An antibody Fv against an ABM domain protein

The target was an ABM domain-containing protein from Actinomycetes: MSYVLRAEWTIGEGHTDTVLKALAELGPLSRREPGNKIYQPYQAPDRPDVIHIFEVYEDESAFQAHIDSDHYQRLVIGTVAPLLVDRQRAVFHTLDL

The starting Fv, numbered sequentially along each chain: VH: DVQLQESGPSLVKPSQTLSLTCSVTGDSIDKGRWSWIRKFPGNRLEYMGYVFHKRRTNYNPSLKSRISITRDTSKNQYYLDLNSVTTEDTATYYCANGLGEYWGQGTLVTVSA VL: DIVLTQSPATLSVTPGNSVSLSCRASQSVLGFVHWYQQKSHESPRLLIKATRFLESGIPSRFSGSGSGTDFTLSINSVETEDFGMYFCQQFFDLPYTFGGGTKLEIK

All structures, and every gain, loss or tie in binding, were computed rather than measured.

The first round put histidine in place of heavy-chain Gly32, a CDR-H1 residue with no lasting target contact. Taken alone, this mutation was predicted to tighten binding, and it entered the working design. The histidine only grazed target Glu13, but neighbouring Arg33 gained a salt bridge to target Glu8 and a hydrogen bond to Thr10. Replacing flexible glycine may have steadied the loop.

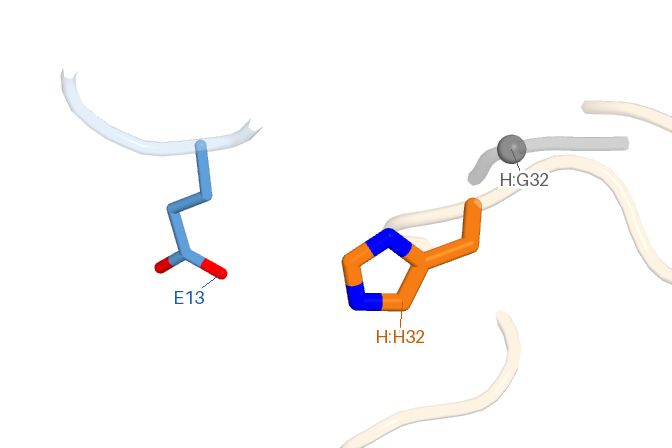
Histidine (new, orange) in place of heavy-chain Gly32 (old, gray), with target Glu13 (blue). Only one of the repeated predictions is pictured each time, with dashes for its possible hydrogen bonds; the discussion ignores those that don't recur across predictions.

Next came glutamine in place of heavy-chain Tyr50, in CDR-H2, which had hydrogen-bonded to target Gln88. Predicted binding strength rose, and the mutation was kept. Glutamine only brushed target Asp86 and Gln88, so the contacts did not explain the gain. Perhaps a slimmer, flexible side chain fitted this polar spot more easily.

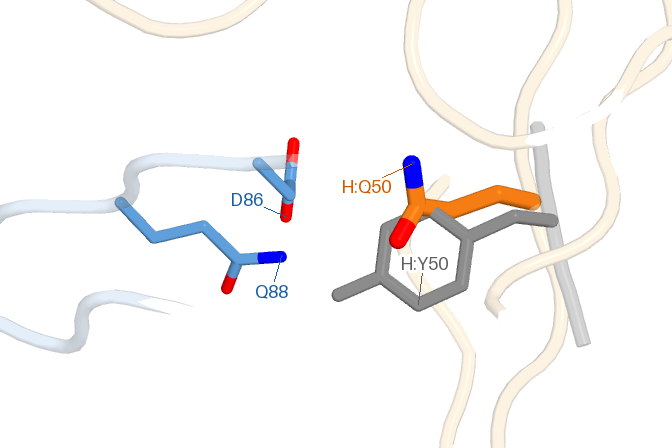
Glutamine in place of heavy-chain Tyr50, with target Asp86 and Gln88.

Round three tried tyrosine in place of heavy-chain Phe52, whose ring lay against target Arg47 and Val50. The modelled effect was to reduce binding, so phenylalanine stayed. Tyrosine lost those contacts and scarcely reached target Glu8, suggesting that the added hydroxyl could not be accommodated where the plain ring had sat.

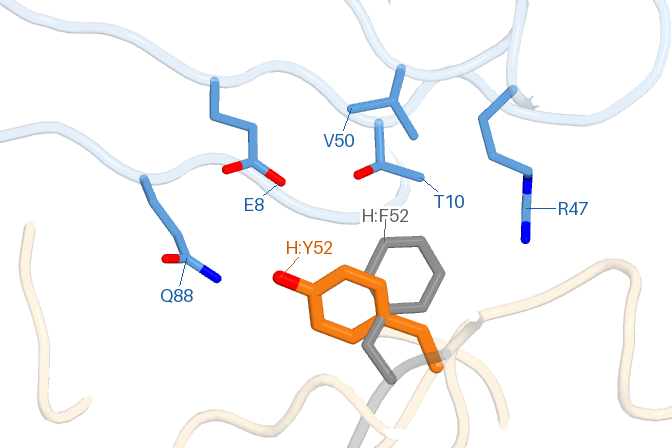
Tyrosine in place of heavy-chain Phe52, with target Glu8, Arg47 and Val50.

Next door, aspartate went in place of heavy-chain His53, which also rested on target Arg47. The variant was expected to bind about as strongly as the working design and was not adopted. Aspartate formed a salt bridge with Arg47, but heavy-chain Lys54 lost one with target Asp46, and the changes may have cancelled.

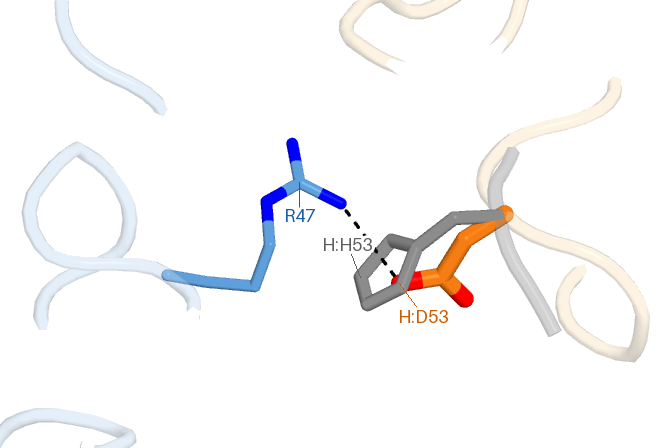
Aspartate in place of heavy-chain His53, with target Arg47.

Round five put valine in place of light-chain Phe91, a CDR-L3 residue that leaned on target Arg87 and made a backbone hydrogen bond to it. Relative to the working design, valine was predicted to bind far worse and was dropped. It hardly met Arg87, and CDR-H1 contacts rearranged too. A short, branched side chain probably could not replace the broad ring against the arginine.

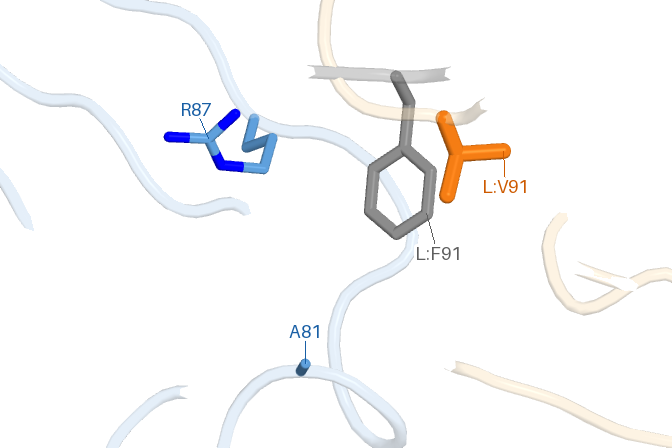
Valine in place of light-chain Phe91, with target Ala81 and Arg87.

In the same loop, serine was tried in place of light-chain Tyr96, which hydrogen-bonded to target Asp86 and the backbone of Arg87. The model suggested a looser hold on the target, and tyrosine stayed. Serine made no lasting contact, and the Fv shifted on the target. Its hydroxyl presumably lacked the reach that the ring had provided.

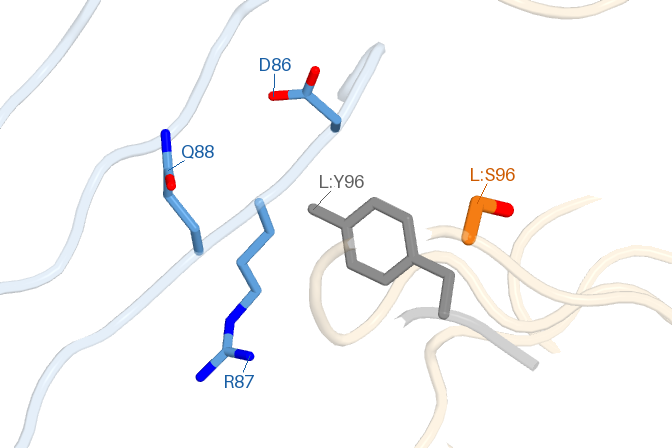
Serine in place of light-chain Tyr96, with target Asp86 and Arg87.

Round seven put glutamate in place of the same Tyr96. Computed binding strength was far below the working design's, so this was discarded. Both hydrogen bonds disappeared, and the carboxylate sat near target Asp86. Charge repulsion likely compounded the loss of a well-placed donor.

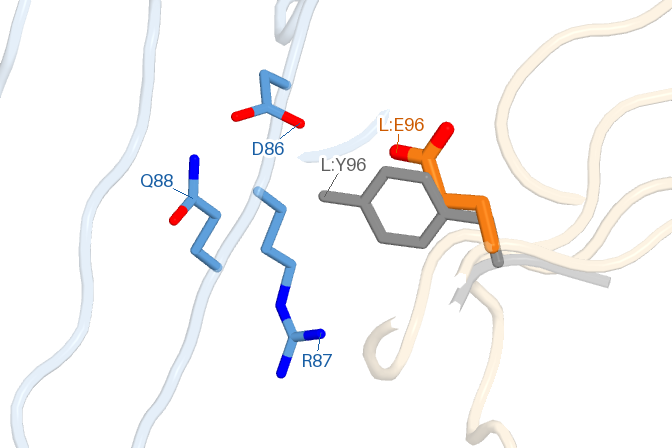
Glutamate in place of light-chain Tyr96, with target Asp86 and Arg87.

Then came glutamate in place of light-chain Leu30, in CDR-L1, which nestled against Ile67 and Tyr72 on the target's helical surface. The predicted effect was to improve binding, and the mutation joined the working design. Glutamate kept both contacts while adding a hydrogen bond to Tyr72 and a salt bridge to target Arg89, which light-chain Asp93 gave up. The site seemed to suit a carbon stem with a charged tip.

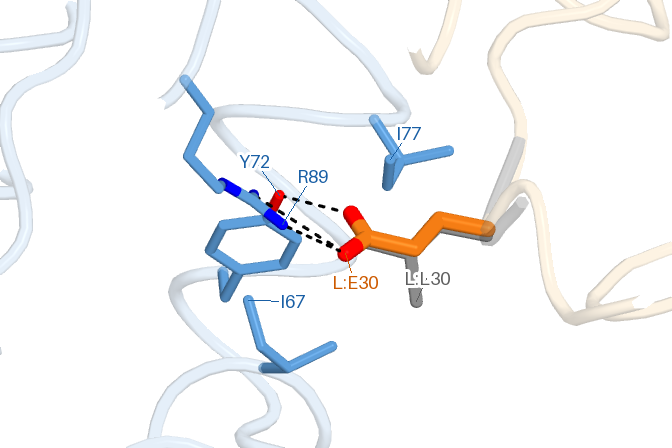
Glutamate in place of light-chain Leu30, with target Ile67, Tyr72 and Arg89.

Round nine tested tryptophan in place of that new light-chain Glu30, with its links to target Ile67, Tyr72 and Arg89. The variant was expected to bind far less strongly, so glutamate remained. Tryptophan lay against target Gln64 and Ile67 and hydrogen-bonded to Asp68, but lost Tyr72 and Arg89. It was probably too bulky to sit where leucine and glutamate had.

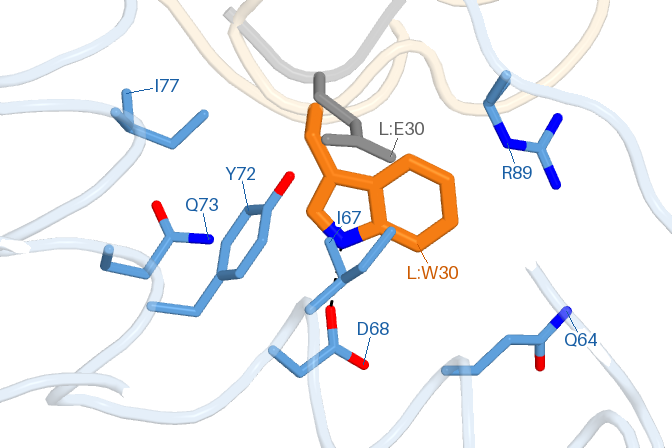
Tryptophan in place of light-chain Glu30, with target Gln64, Ile67, Asp68, Tyr72 and Arg89.

Back in CDR-H2, phenylalanine went in place of heavy-chain Arg56, a salt-bridge partner of target Glu8. Relative to the working design, it was predicted to bind worse and was set aside. The ring found no stable contact, suggesting that this position depended on a long, positive side chain.

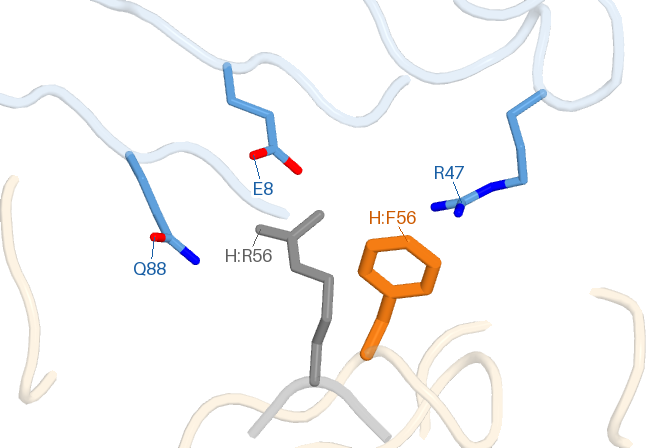
Phenylalanine in place of heavy-chain Arg56, with target Glu8.

Round eleven tried lysine in place of heavy-chain Asn58, which just skimmed target Gln88. In the model, this variant bound about as tightly as the working design, so asparagine stayed. Lysine made a salt bridge to target Asp86 and a hydrogen bond to Gln88. Losses elsewhere, including light-chain Leu94's contact with Gln88, may have offset them.

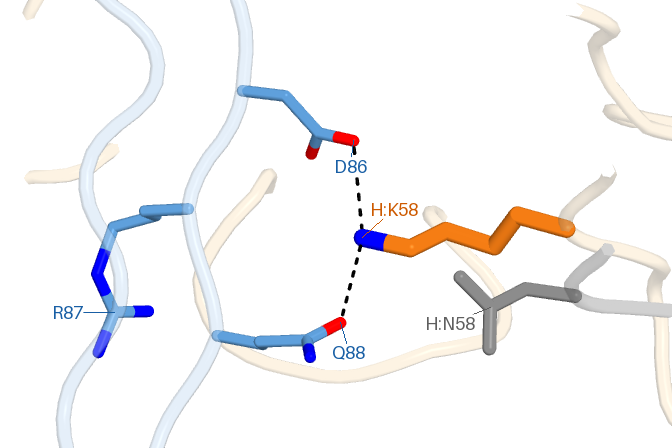
Lysine in place of heavy-chain Asn58, with target Asp86 and Gln88.

The following round put tyrosine back in place of heavy-chain Gln50, which lightly touched target Asp86 and Gln88. Predicted binding strength fell, and glutamine was retained. The hydrogen bond to Gln88 returned, while heavy-chain Lys31 lost a backbone hydrogen bond to target Arg47. As in round two, tyrosine's bond apparently did not repay the cost of fitting its ring.

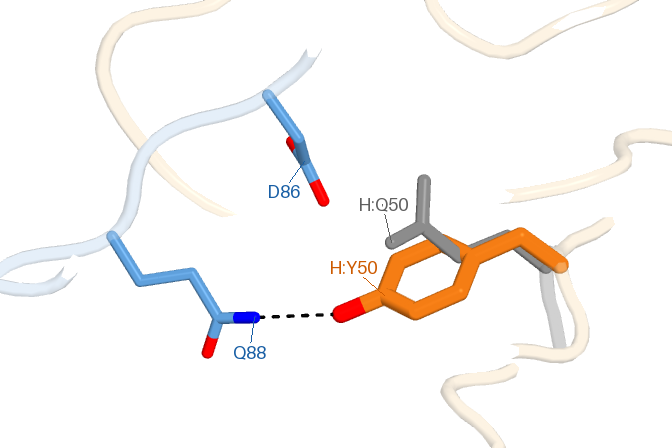
Tyrosine in place of heavy-chain Gln50, with target Asp86 and Gln88.

Round thirteen placed lysine in place of heavy-chain Arg33, which formed salt bridges with target Glu8 and Asp86 and hydrogen-bonded to Thr10. This did essentially nothing to computed binding, and arginine stayed. Lysine kept both salt bridges but not the Thr10 bond, so positive charge seemed to be the main requirement.

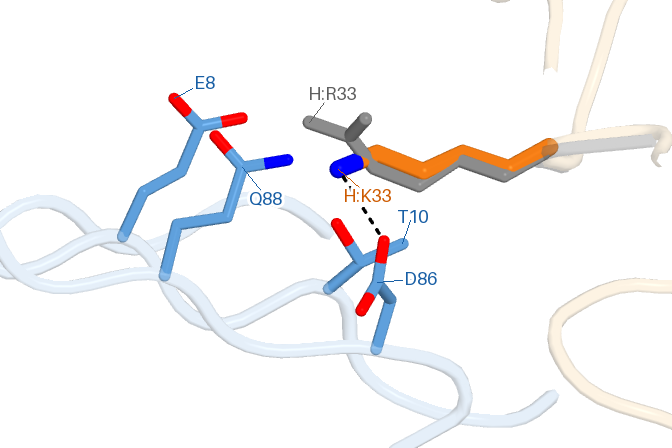
Lysine in place of heavy-chain Arg33, with target Glu8, Thr10 and Asp86.

Leucine was then tried in place of light-chain Phe92, which made a backbone hydrogen bond to target Arg87. The variant was expected to bind about as strongly and was not carried forward. The bond survived, probably because it did not require a particular side chain.

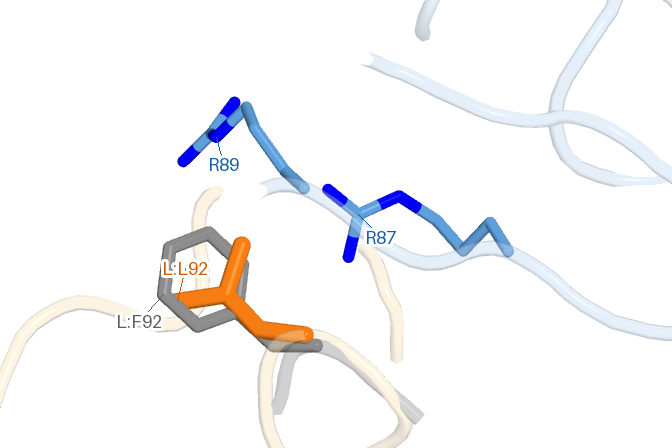
Leucine in place of light-chain Phe92, with target Arg87.

Round fifteen put asparagine in place of light-chain Arg52, a CDR-L2 residue in glancing contact with target Gly78. Relative to the working design, it was predicted to bind worse and was rejected. Asparagine had no steady target contact, and heavy-chain Phe52 and light-chain Leu94 lost theirs with target Val50 and Gln88, respectively.

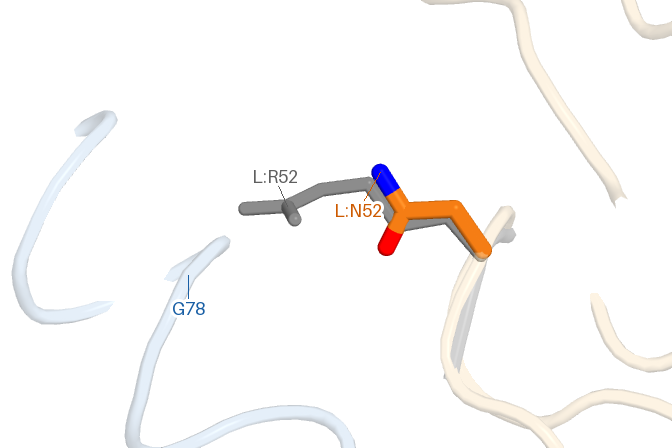
Asparagine in place of light-chain Arg52, with target Gly78.

Valine was also tested in place of light-chain Arg52, beside target Gly78. It was modelled as binding less tightly, so arginine remained. Valine likewise fell out of contact. Losing so faint a touch hardly explained either result, though arginine's length or its charge, facing an acidic target, may have mattered.

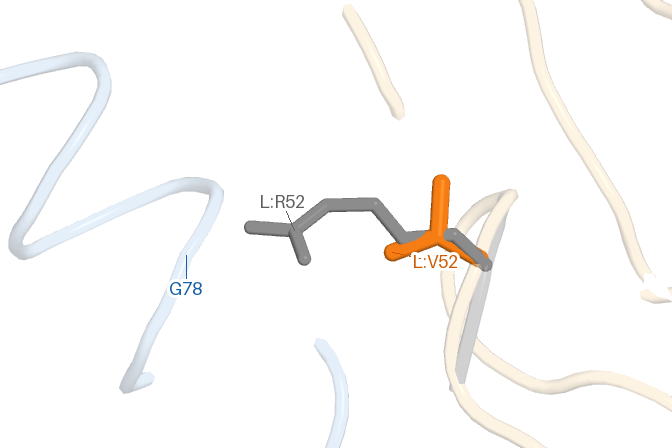
Valine in place of light-chain Arg52, with target Gly78.

Round seventeen tried phenylalanine in place of heavy-chain Asp27, in CDR-H1, which sat near the like-charged target Glu13. Predicted binding strength was about level with the working design's, and aspartate stayed. Phenylalanine removed the charge pairing but made no lasting contact, so any repulsion had probably been mild.

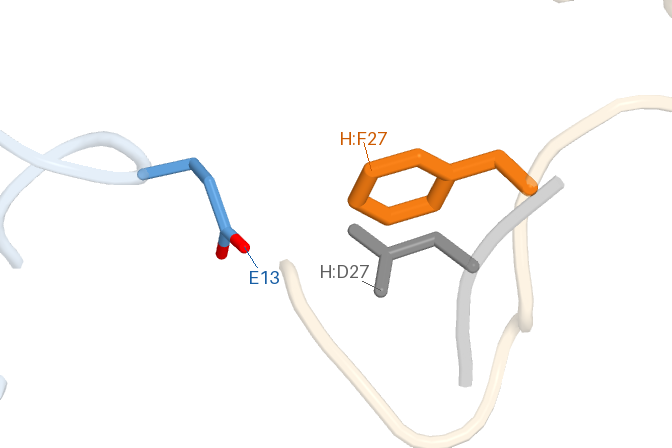
Phenylalanine in place of heavy-chain Asp27, with target Glu13.

The best design carried heavy-chain His32 and Gln50 and light-chain Glu30. It was predicted to bind far better than the starting Fv, with a confidently modelled interface: VH: DVQLQESGPSLVKPSQTLSLTCSVTGDSIDKHRWSWIRKFPGNRLEYMGQVFHKRRTNYNPSLKSRISITRDTSKNQYYLDLNSVTTEDTATYYCANGLGEYWGQGTLVTVSA VL: DIVLTQSPATLSVTPGNSVSLSCRASQSVEGFVHWYQQKSHESPRLLIKATRFLESGIPSRFSGSGSGTDFTLSINSVETEDFGMYFCQQFFDLPYTFGGGTKLEIK

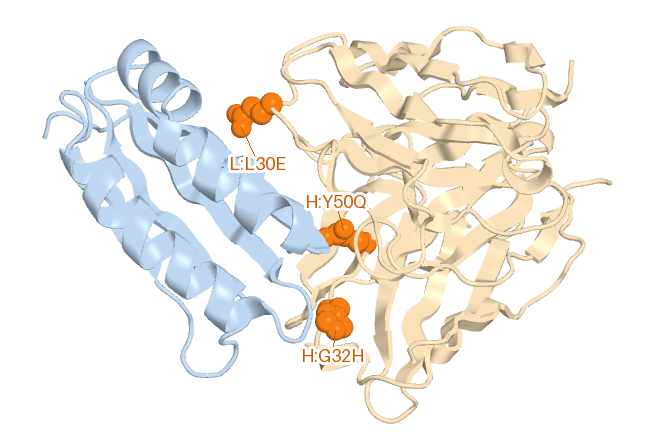
The final complex, with the target pale blue, the Fv pale orange and side chains that differ from the start as orange spheres.

The predictions favored a binder that gripped the target's Val85 to Arg89 strand, with an aromatic ring at light-chain 91 against Arg87 and tyrosine at light-chain 96 reaching Asp86 and the Arg87 backbone. They favored positive side chains at heavy-chain 33, facing target Glu8 and Asp86, and at heavy-chain 56, facing Glu8. Light-chain 30 did best as glutamate, linking target Tyr72 and Arg89. Heavy-chain 32 preferred histidine to glycine, heavy-chain 50 glutamine to tyrosine, heavy-chain 52 phenylalanine to tyrosine, and light-chain 52 its arginine. Light-chain Phe32, Ala50 and Phe53 covered the target helix from Ile77 to Pro82, but were never varied.

The changes to avoid, by these predictions, were shrinking light-chain 91 or 96, placing an acid beside target Asp86, crowding light-chain 30 with a large ring, and removing the charge at heavy-chain 56. An extra salt bridge or hydrogen bond was no guarantee of better predicted binding, particularly when other contacts slipped away.